Lab notebook: an antibody Fv against a DUF2187 domain-containing protein

Target, DUF2187 domain-containing protein from Lapidilactobacillus: MEITAIKIGDQFKCQVKEDMDYHFTGEVEKIYEHAVLLHIIEHDARDNENVYELNNRIVVNCKQLSAIA
Starting design, VH and VL, each numbered sequentially along its chain: VH: QVQLVQSGAEVKKPGSSVKVSCKASGGTASLYRVSWVRQAPGQGLEWMGWILAYDGSTNYAQKFQGRVIITADESSNTAYMELNSLKSEDTAVYYCAKRTYIIEEVDGYLHARLLTIWGQGTMVTVSS VL: DIVLTQTPLSLPVSLGDQASISCRSSQSLLDSDGYSRLHWYLQKPGQSPKLLIYKASYRLSGVPDRFSGSGSGTDFTLKISRVEAEDLGVYFCSQETEDSIVTFGAGTKLELK

Computed backbone of the complex, before any changes:
Amino acid sequence: MEITAIKIGDQFKCQVKEDMDYHFTGEVEKIYEHAVLLHIIEHDARDNENVYELNNRIVVNCKQLSAIA
Amino acid sequence: QVQLVQSGAEVKKPGSSVKVSCKASGGTASLYRVSWVRQAPGQGLEWMGWILAYDGSTNYAQKFQGRVIITADESSNTAYMELNSLKSEDTAVYYCAKRTYIIEEVDGYLHARLLTIWGQGTMVTVSS
Amino acid sequence: DIVLTQTPLSLPVSLGDQASISCRSSQSLLDSDGYSRLHWYLQKPGQSPKLLIYKASYRLSGVPDRFSGSGSGTDFTLKISRVEAEDLGVYFCSQETEDSIVTFGAGTKLELK
Repeated sequence: MEITAIKIGDQFKCQVKEDMDYHFTGEVEKIYEHAVLLHIIEHDARDNENVYELNNRIVVNCKQLSAIA
Repeated sequence: QVQLVQSGAEVKKPGSSVKVSCKASGGTASLYRVSWVRQAPGQGLEWMGWILAYDGSTNYAQKFQGRVIITADESSNTAYMELNSLKSEDTAVYYCAKRTYIIEEVDGYLHARLLTIWGQGTMVTVSS
Repeated sequence: DIVLTQTPLSLPVSLGDQASISCRSSQSLLDSDGYSRLHWYLQKPGQSPKLLIYKASYRLSGVPDRFSGSGSGTDFTLKISRVEAEDLGVYFCSQETEDSIVTFGAGTKLELK
């Protein structure tokens, strides 16, 4: 996904193994030069502790974002 | 406040095995992912491997492959490290450690996931 | 495999001295986000290691500002501007791959002359 195609409020599926163990869905809260701050809106229950520690927010490189469906 | 508490010191003979326990407690304690690191007397830190408690997957340092077995029991929030075929060179303090997130707002959200919680260490002495 | 080489292995100091510890990586630790994945731990006598500095130059909350890290890619330095008694111990640099494989340097013992 190119950073110029991303808008605040967009939703994406993500897999970022170093930070989360399963796929999750995030909503764009802020846009940086090559990454976005996502609010995590759906995640696997086995990631509950990770999401708690992250306070439902994660920075993801725009190349790691996938469209929903 | 997550704490990692390890089992007590052990004295072992060459050729035997040792099994060290590491219990997570306090706060919203969860075993989750646990790493094992050892340190021979007067020497540096040596990473042994990790376990992901909820599916039992492991990753072992090549030096220990075939001799180390890392397991976890989610019901007791306890991880175990077993080292087989002990030699005098295996005399060391064995640590368990857990990663946590470090989150800073520096031109956006900067985060890292690093070993920040360590057990007190378990001395294992291998001598004849 | 990544090798971290620390120099010196022993650093005798007087309290109040400036101290400088080097860590060199066999491969670049520079990540695609522009940060170097090089971290510094202090192990005080009889204690577990504690994280001081992450991503080369960022101090963990509660770490005094007399500690500073610098460098990028393969060459890294930890400096202590005025050594205090509580700073004595062994300093390790470390790196961690995305598969959570960890490498430590051999350590630098900061000790009194």
Every structure and every outcome below is a computer prediction; no assay has tested any of them.

1. The first candidate changes two CDR-H3 residues of the starting design, VH p.Tyr101Ser/p.Arg113Asn, and is expected to be a much weaker binder. The starting design remains the current lead. In it, VH Tyr101 hydrogen-bonds to the backbone of target Asp19 and packs against target Asp19, Asn50, Glu53 and Leu54, while VH Arg113 hydrogen-bonds to the backbone of target Glu18 and to target Asn50. The candidate's own placement is too uncertain to read contacts from. A likely reason is lost size, since both replacements are much smaller, but the pair cannot be split.

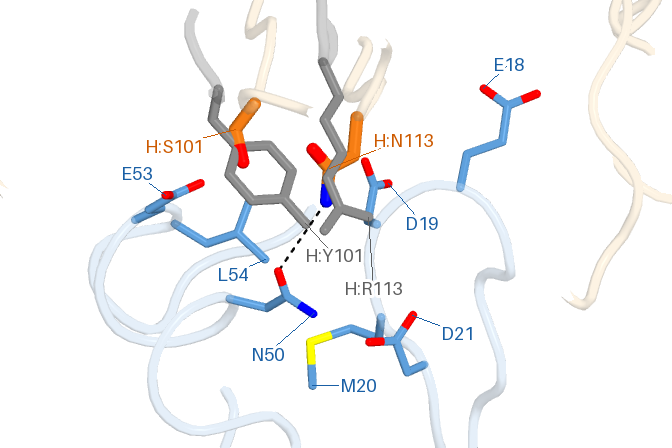
Close-up of VH p.Tyr101Ser/p.Arg113Asn, with the old side chains gray, the new ones orange and target residues, including Asp19, Asn50, Glu53 and Leu54, blue. Throughout, dashed lines are the polar contacts of just the one model drawn; the description keeps to bonds found in a majority of the models.

2. VH p.Tyr109Ala/p.Arg113Tyr, again in CDR-H3, underperforms in silico by a wide margin, and the current lead stands. VH Tyr109 packs on target Leu37 and Arg57 in the lead; VH Arg113 holds the hydrogen bonds to target Glu18 and Asn50 described above. No reliable pose emerges for the candidate, so the fate of these contacts is unknown. Alanine gives up an aromatic ring and tyrosine gives up a positive charge beside an acidic stretch of the target; either loss could plausibly contribute.

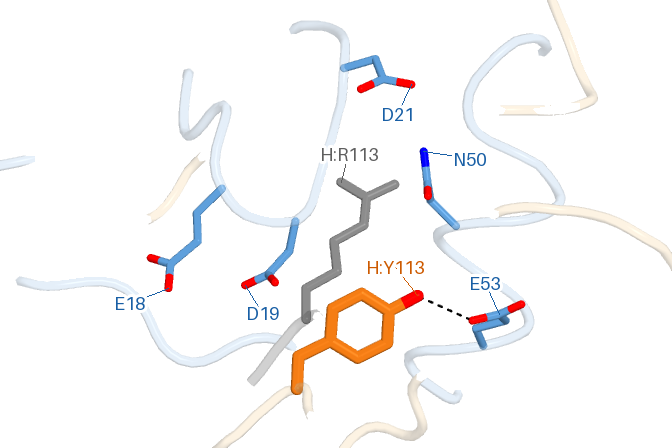
Close-up of VH p.Arg113Tyr, with target Glu18, Asp19, Asp21, Asn50 and Glu53 drawn.

3. With VH p.Tyr101Gly/p.Ile103Leu, the candidate is predicted to bind worse than the current lead, which is kept. VH Tyr101 brings its hydrogen bond to target Asp19 and its broad packing; VH Ile103, also in CDR-H3, packs on target Leu54. The new contacts cannot be trusted, as the model does not settle on a placement. Glycine has no side chain with which to replace the tyrosine's contacts, which probably matters more than exchanging one aliphatic residue for another, though the two mutations were not separated.

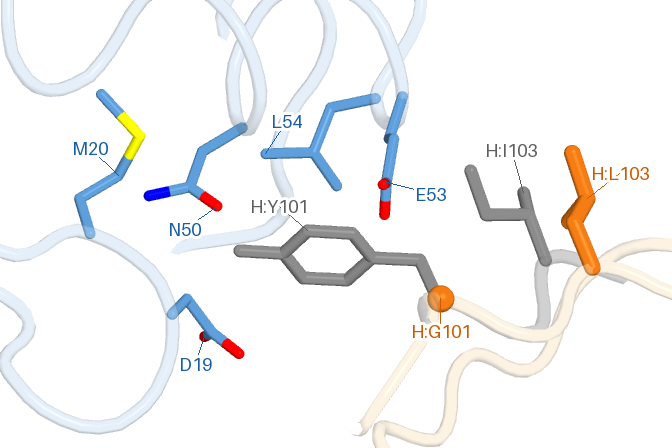
Close-up of VH p.Tyr101Gly/p.Ile103Leu, with the variant laid onto the earlier design's pose and target Asp19, Asn50, Glu53 and Leu54 among the residues drawn.

4. The mutations VH p.Tyr32Leu/p.Tyr54Ile, one in CDR-H1 and one in CDR-H2, are expected to hurt, and the current lead is unchanged. In that lead, VH Tyr32 hydrogen-bonds to target Asp21 and Asn50 and packs on the latter, and VH Tyr54 packs on target Asp21 and Tyr22. The candidate's binding pose is unresolved. Both replacements are aliphatic and cannot hydrogen-bond through their side chains, a poor match, it seems, for this polar patch. Which mutation costs more is unclear.

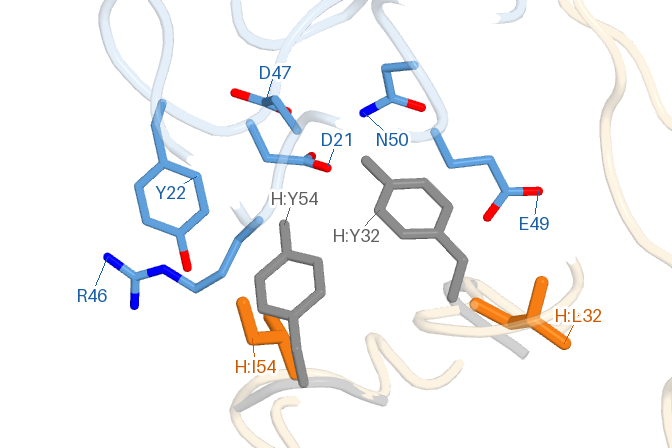
Close-up of VH p.Tyr32Leu/p.Tyr54Ile, with the variant laid onto the earlier design's pose and target Asp21, Tyr22, Glu49 and Asn50 among the residues drawn.

5. For VH p.Tyr32His/p.Leu52Lys, in CDR-H1 and CDR-H2, predicted affinity is about level with the current lead, so the candidate is not carried forward. VH His32 keeps the hydrogen bond to and packing on target Asn50 but loses the bond to target Asp21. VH Leu52 had only grazed that aspartate; VH Lys52 packs on it and forms a salt bridge. Elsewhere, VH Arg113 gains a salt bridge with target Glu53, while VH Tyr101 no longer packs on target Asp19. The gains and losses may simply offset one another.

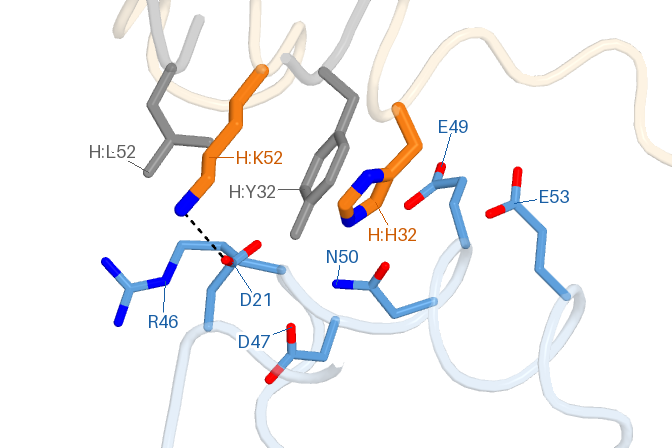
Close-up of VH p.Tyr32His/p.Leu52Lys, with target Asp21, Glu49, Asn50 and Glu53 among the residues drawn.

6. A single CDR-H2 mutation, VH p.Tyr54Lys, is expected to reduce affinity, and the current lead is retained. VH Tyr54 packs on target Asp21 and Tyr22 there. A lysine might have been attracted to the aspartate, but the candidate's pose is too uncertain to show whether it is. The loss of the aromatic ring is the plainer explanation, and it also fits the earlier pair containing isoleucine here.

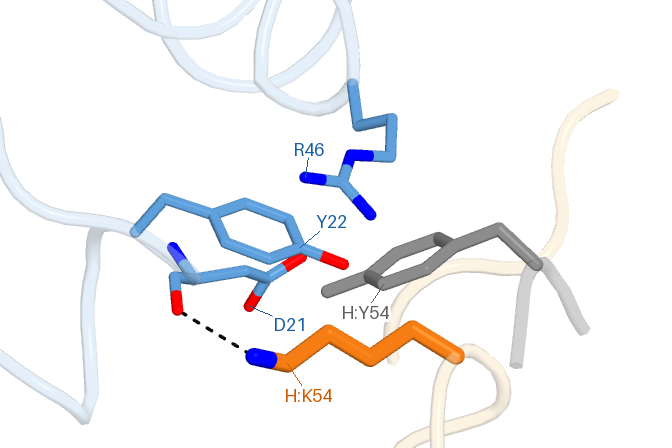
Close-up of VH p.Tyr54Lys, with target Asp21, Tyr22 and Arg46 drawn.

7. Next comes VH p.Leu31Ile/p.Leu52Phe, in CDR-H1 and CDR-H2, which outperforms the current lead in silico and replaces it. Position 31 has no steady target contact before or after. VH Phe52 now packs on target Tyr22, where VH Leu52 had merely grazed target Asp21; an aromatic side chain plausibly suits a tyrosine neighbor. In CDR-H3, VH Tyr109 also gains a backbone hydrogen bond to target Tyr32 and a side-chain one to the backbone of target Leu54. The pair shares the credit.

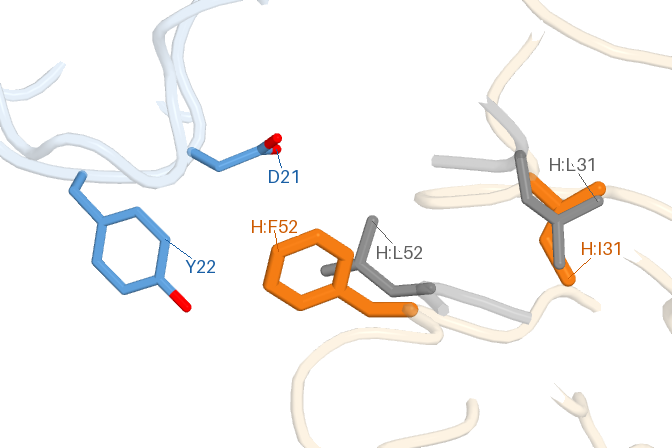
Close-up of VH p.Leu31Ile/p.Leu52Phe, with target Asp21 and Tyr22 drawn.

8. VH p.Tyr109Ala, now tested alone in CDR-H3, is predicted to bind worse, and the current lead holds. VH Tyr109 there packs on target Leu37, Arg57 and Val59 and has the two hydrogen bonds just described. VH Ala109 keeps packing only on target Val59 and touches target Tyr32. Nearby, VH His111 swaps its packing on target Ile58 for a hydrogen bond to target Asp19, and VH Tyr32 packs on target Arg46. Those shifts do not appear to make up for losing the large tyrosine side chain.

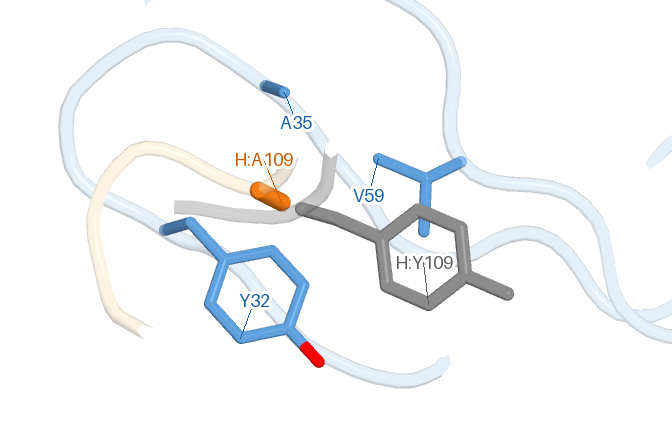
Close-up of VH p.Tyr109Ala, with the old binder laid onto the new pose and target Tyr32, Ala35 and Val59 drawn.

9. VH p.Tyr101Val, another single CDR-H3 mutation, is expected to be a weaker binder than the current lead, which stays in place. VH Val101 still packs on target Glu53 and Leu54, but contact with target Asp19 and Asn50 is gone, including the hydrogen bond to the aspartate's backbone. VH His111 partly compensates, with a hydrogen bond to target Asp19 and packing on target Leu54. Valine is smaller and its side chain is nonpolar, which probably explains the deficit.

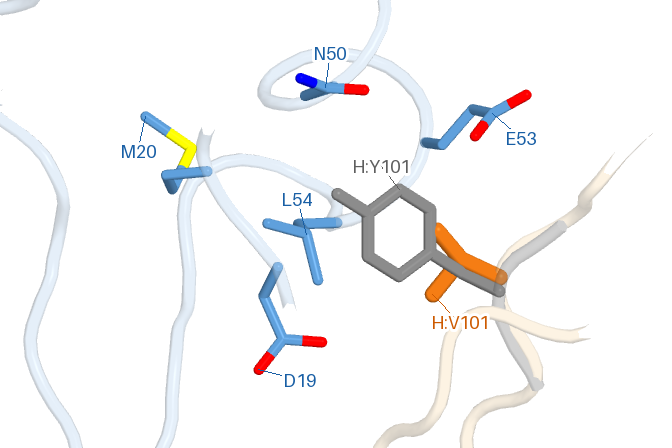
Close-up of VH p.Tyr101Val, with target Asp19, Asn50, Glu53 and Leu54 among the residues drawn.

10. Changing one CDR-H3 residue, VH p.His111Gln, is expected to enhance affinity, and this candidate becomes the current lead. VH His111 packs on target Asp19, Ile58 and Val59 and hydrogen-bonds to the valine's backbone. VH Gln111 keeps all of that, adding a hydrogen bond to target Asp19 and packing on target Leu54. VH Tyr109 and VH Arg113 gain hydrogen bonds to the target backbone as well, although VH Ile103 loses its packing on target Leu54. Glutamine's polar, extended side chain seems well matched to this mixed surface.

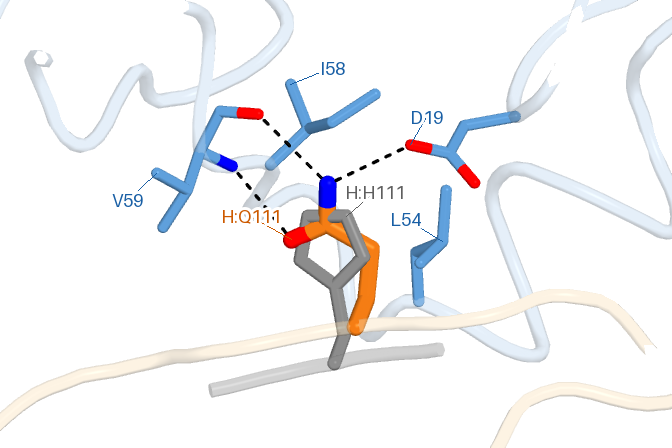
Close-up of VH p.His111Gln, with target Asp19, Leu54, Ile58 and Val59 drawn.

11. The candidate VH p.Ser30Arg/p.Lys98Arg, in CDR-H1 and CDR-H3, is predicted to bind about as well as the current lead, which is therefore kept. VH Ser30 hydrogen-bonds to target Glu49, whereas VH Arg30 scarcely reaches it. VH Lys98 forms a salt bridge with target Glu49; VH Arg98 forms one with target Glu53 instead. Exchanging one positive charge for another at position 98 preserves a charge pairing, which may help explain the level result.

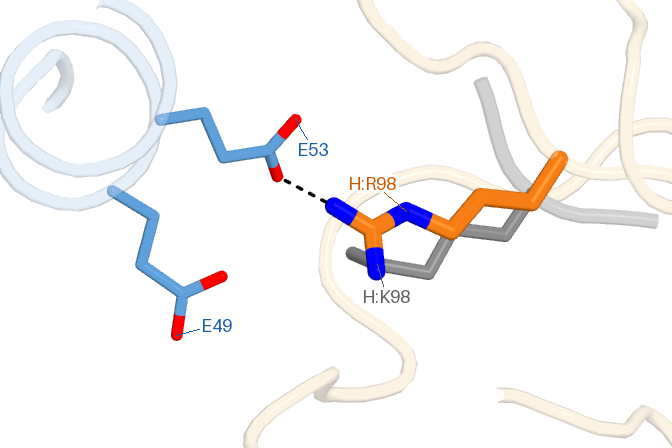
Close-up of VH p.Lys98Arg, with target Glu49 and Glu53 drawn.

12. Combining VH p.Tyr101His in CDR-H3 with VL p.Asp33Asn in CDR-L1 gives a candidate that is expected to be a stronger binder, and it takes over as the current lead. VH His101 keeps the hydrogen bond to the backbone of target Asp19 and packing on target Asn50, Glu53 and Leu54, and adds side-chain and backbone hydrogen bonds to target Glu53. VL Asp33 sat near target Glu18, negative against negative; VL Asn33 removes that likely repulsion and hydrogen-bonds to target Asn61. VL Arg37 also gains a salt bridge with target Glu18. The contributions cannot be separated.

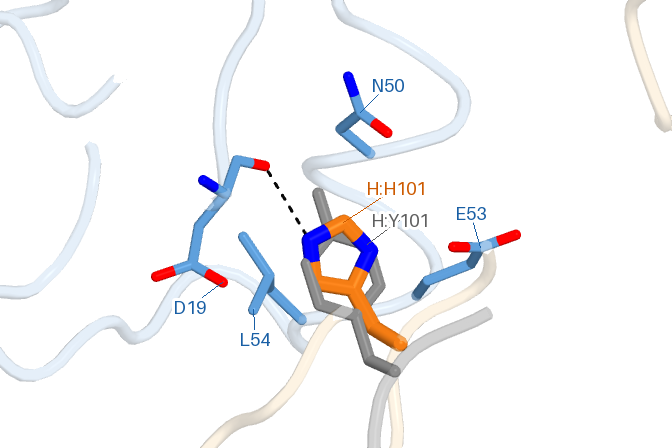
Close-up of VH p.Tyr101His, with target Asp19, Asn50, Glu53 and Leu54 drawn.

13. Two CDR-H3 mutations, VH p.His101Ile/p.Tyr109Phe, are expected to hurt badly, so the current lead remains. VH Ile101 retains its packing and a backbone hydrogen bond to target Glu53, but loses the side-chain hydrogen bonds to that glutamate and to the backbone of target Asp19. VH Phe109 packs as VH Tyr109 did, yet no longer hydrogen-bonds to the backbone of target Leu54 and Arg57. The hydrogen bond from VL Asn33 to target Asn61 disappears too. Lost polarity is the probable common thread, with the two effects unresolved.

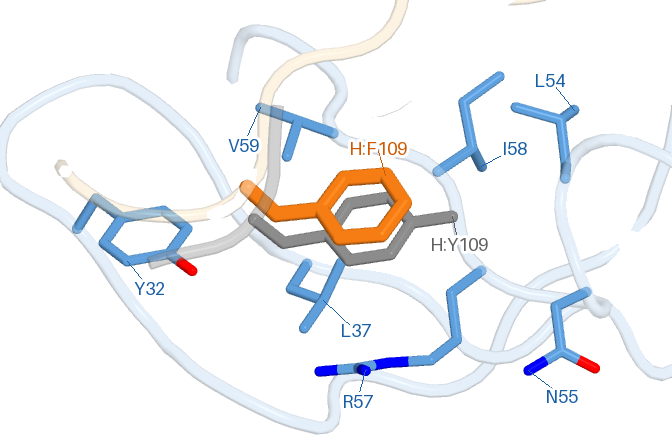
Close-up of VH p.Tyr109Phe, with target Tyr32, Leu37, Leu54, Arg57 and Val59 among the residues drawn.

14. VH p.Ala29Ser/p.Gln111Ser, in CDR-H1 and CDR-H3, underperforms the current lead in silico by a large margin and is set aside. VH Ser29 gains a hydrogen bond to target Glu49, which VH Ala29 had only brushed. VH Ser111, however, loses the hydrogen bonds to target Asp19 and Val59 and the packing on target Ile58 and Val59, leaving only faint contact with target Asp19 and Leu54. Serine is probably too short to do glutamine's work, though the mutations were made together.

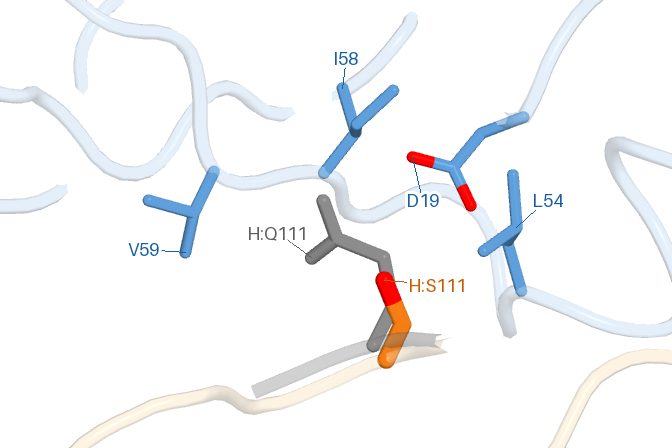
Close-up of VH p.Gln111Ser, with target Asp19, Leu54, Ile58 and Val59 drawn.

15. Placing arginine at two positions, VH p.Tyr32Arg/p.Tyr54Arg, in CDR-H1 and CDR-H2, is expected to reduce affinity, leaving the current lead as it was. VH Tyr32 has no steady target contact in this lead; VH Arg32 gains a salt bridge with target Glu49 and a hydrogen bond to the backbone of target Arg46. VH Tyr54 now packs on target Arg46, but VH Arg54 hardly meets it. Like charges at that second site may be the problem, and the new salt bridge does not rescue the pair.

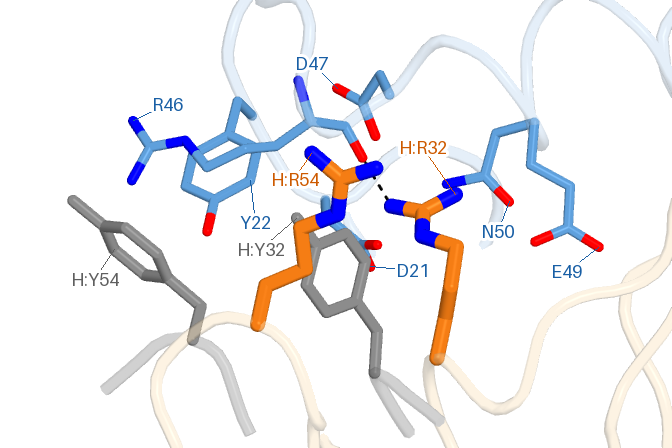
Close-up of VH p.Tyr32Arg/p.Tyr54Arg, with target Asp21, Tyr22, Arg46 and Glu49 among the residues drawn.

16. VH p.Phe52Met/p.Gly108Ala, in CDR-H2 and CDR-H3, is predicted to bind better than the current lead and replaces it. VH Met52 packs on the same target residues as VH Phe52, Asp21 and Tyr22, so the contacts show no clear advantage at that position. VH Ala108 packs on target Tyr32, which VH Gly108 only skimmed; its added methyl group may help. The gain still belongs to the pair.

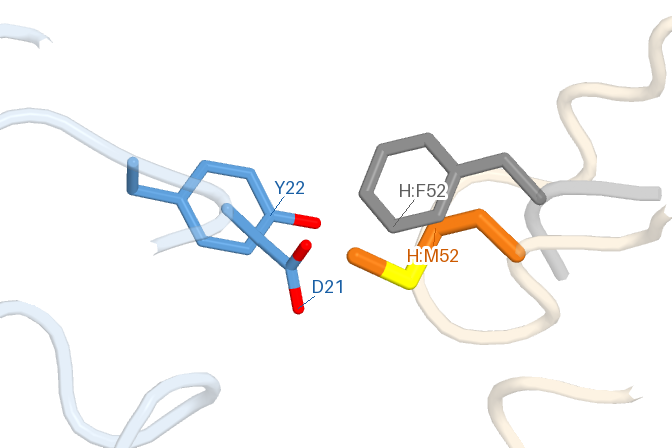
Close-up of VH p.Phe52Met, with target Asp21 and Tyr22 drawn.

This last candidate is the best overall, and it is expected to be a much stronger binder than the starting design. It carries VH p.Leu31Ile/p.Leu52Met/p.Tyr101His/p.Gly108Ala/p.His111Gln and VL p.Asp33Asn.

Final design, VH and VL: VH: QVQLVQSGAEVKKPGSSVKVSCKASGGTASIYRVSWVRQAPGQGLEWMGWIMAYDGSTNYAQKFQGRVIITADESSNTAYMELNSLKSEDTAVYYCAKRTHIIEEVDAYLQARLLTIWGQGTMVTVSS VL: DIVLTQTPLSLPVSLGDQASISCRSSQSLLDSNGYSRLHWYLQKPGQSPKLLIYKASYRLSGVPDRFSGSGSGTDFTLKISRVEAEDLGVYFCSQETEDSIVTFGAGTKLELK

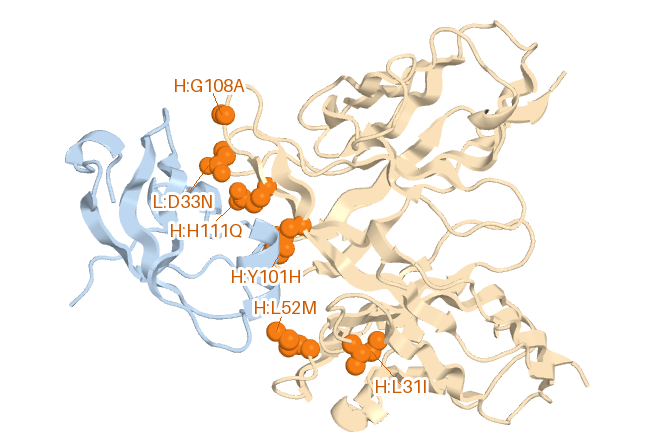
The whole final complex, with the target pale blue, the binder pale orange and the side chains that differ from the start shown as orange spheres.

What this target wants from a binder

The predictions favor a CDR-H3 that combines bulk with hydrogen bonding. At VH 101, a side chain should both pack near target Glu53 and Leu54 and hydrogen-bond to the backbone of target Asp19. Tyrosine and histidine do so; valine alone is predicted to be worse, and serine, glycine and isoleucine fared poorly in pairs. At VH 109, tyrosine is favored: alanine alone hurts, while phenylalanine's share of a poor paired result is unknown. At VH 111, glutamine beats histidine in a direct comparison, and serine looks too short.

Positive charge suits the acidic residues. VH Arg33 forms salt bridges with target Asp21 and Glu49 in the final model, though it was never varied. VH Arg113 is worth keeping, since both pairs that replaced it did much worse, but neither isolates it. At VH 98, lysine or arginine seems acceptable.

In CDR-H2, VH 54 favors tyrosine: lysine alone is worse, as were pairs containing isoleucine or arginine. VH 52 appears to suit a large nonpolar side chain beside target Tyr22, with phenylalanine and methionine both appearing in improved pairs. VH 32 is less settled; histidine was tolerated alongside another change.

In VL, avoid negative charge near target Glu18. Asparagine at position 33 fits that advice, although it arrived with another mutation, and VL Glu98 still sits near the same glutamate, untested. Above all, a new salt bridge or hydrogen bond should not be bought by giving up well-packed contacts elsewhere.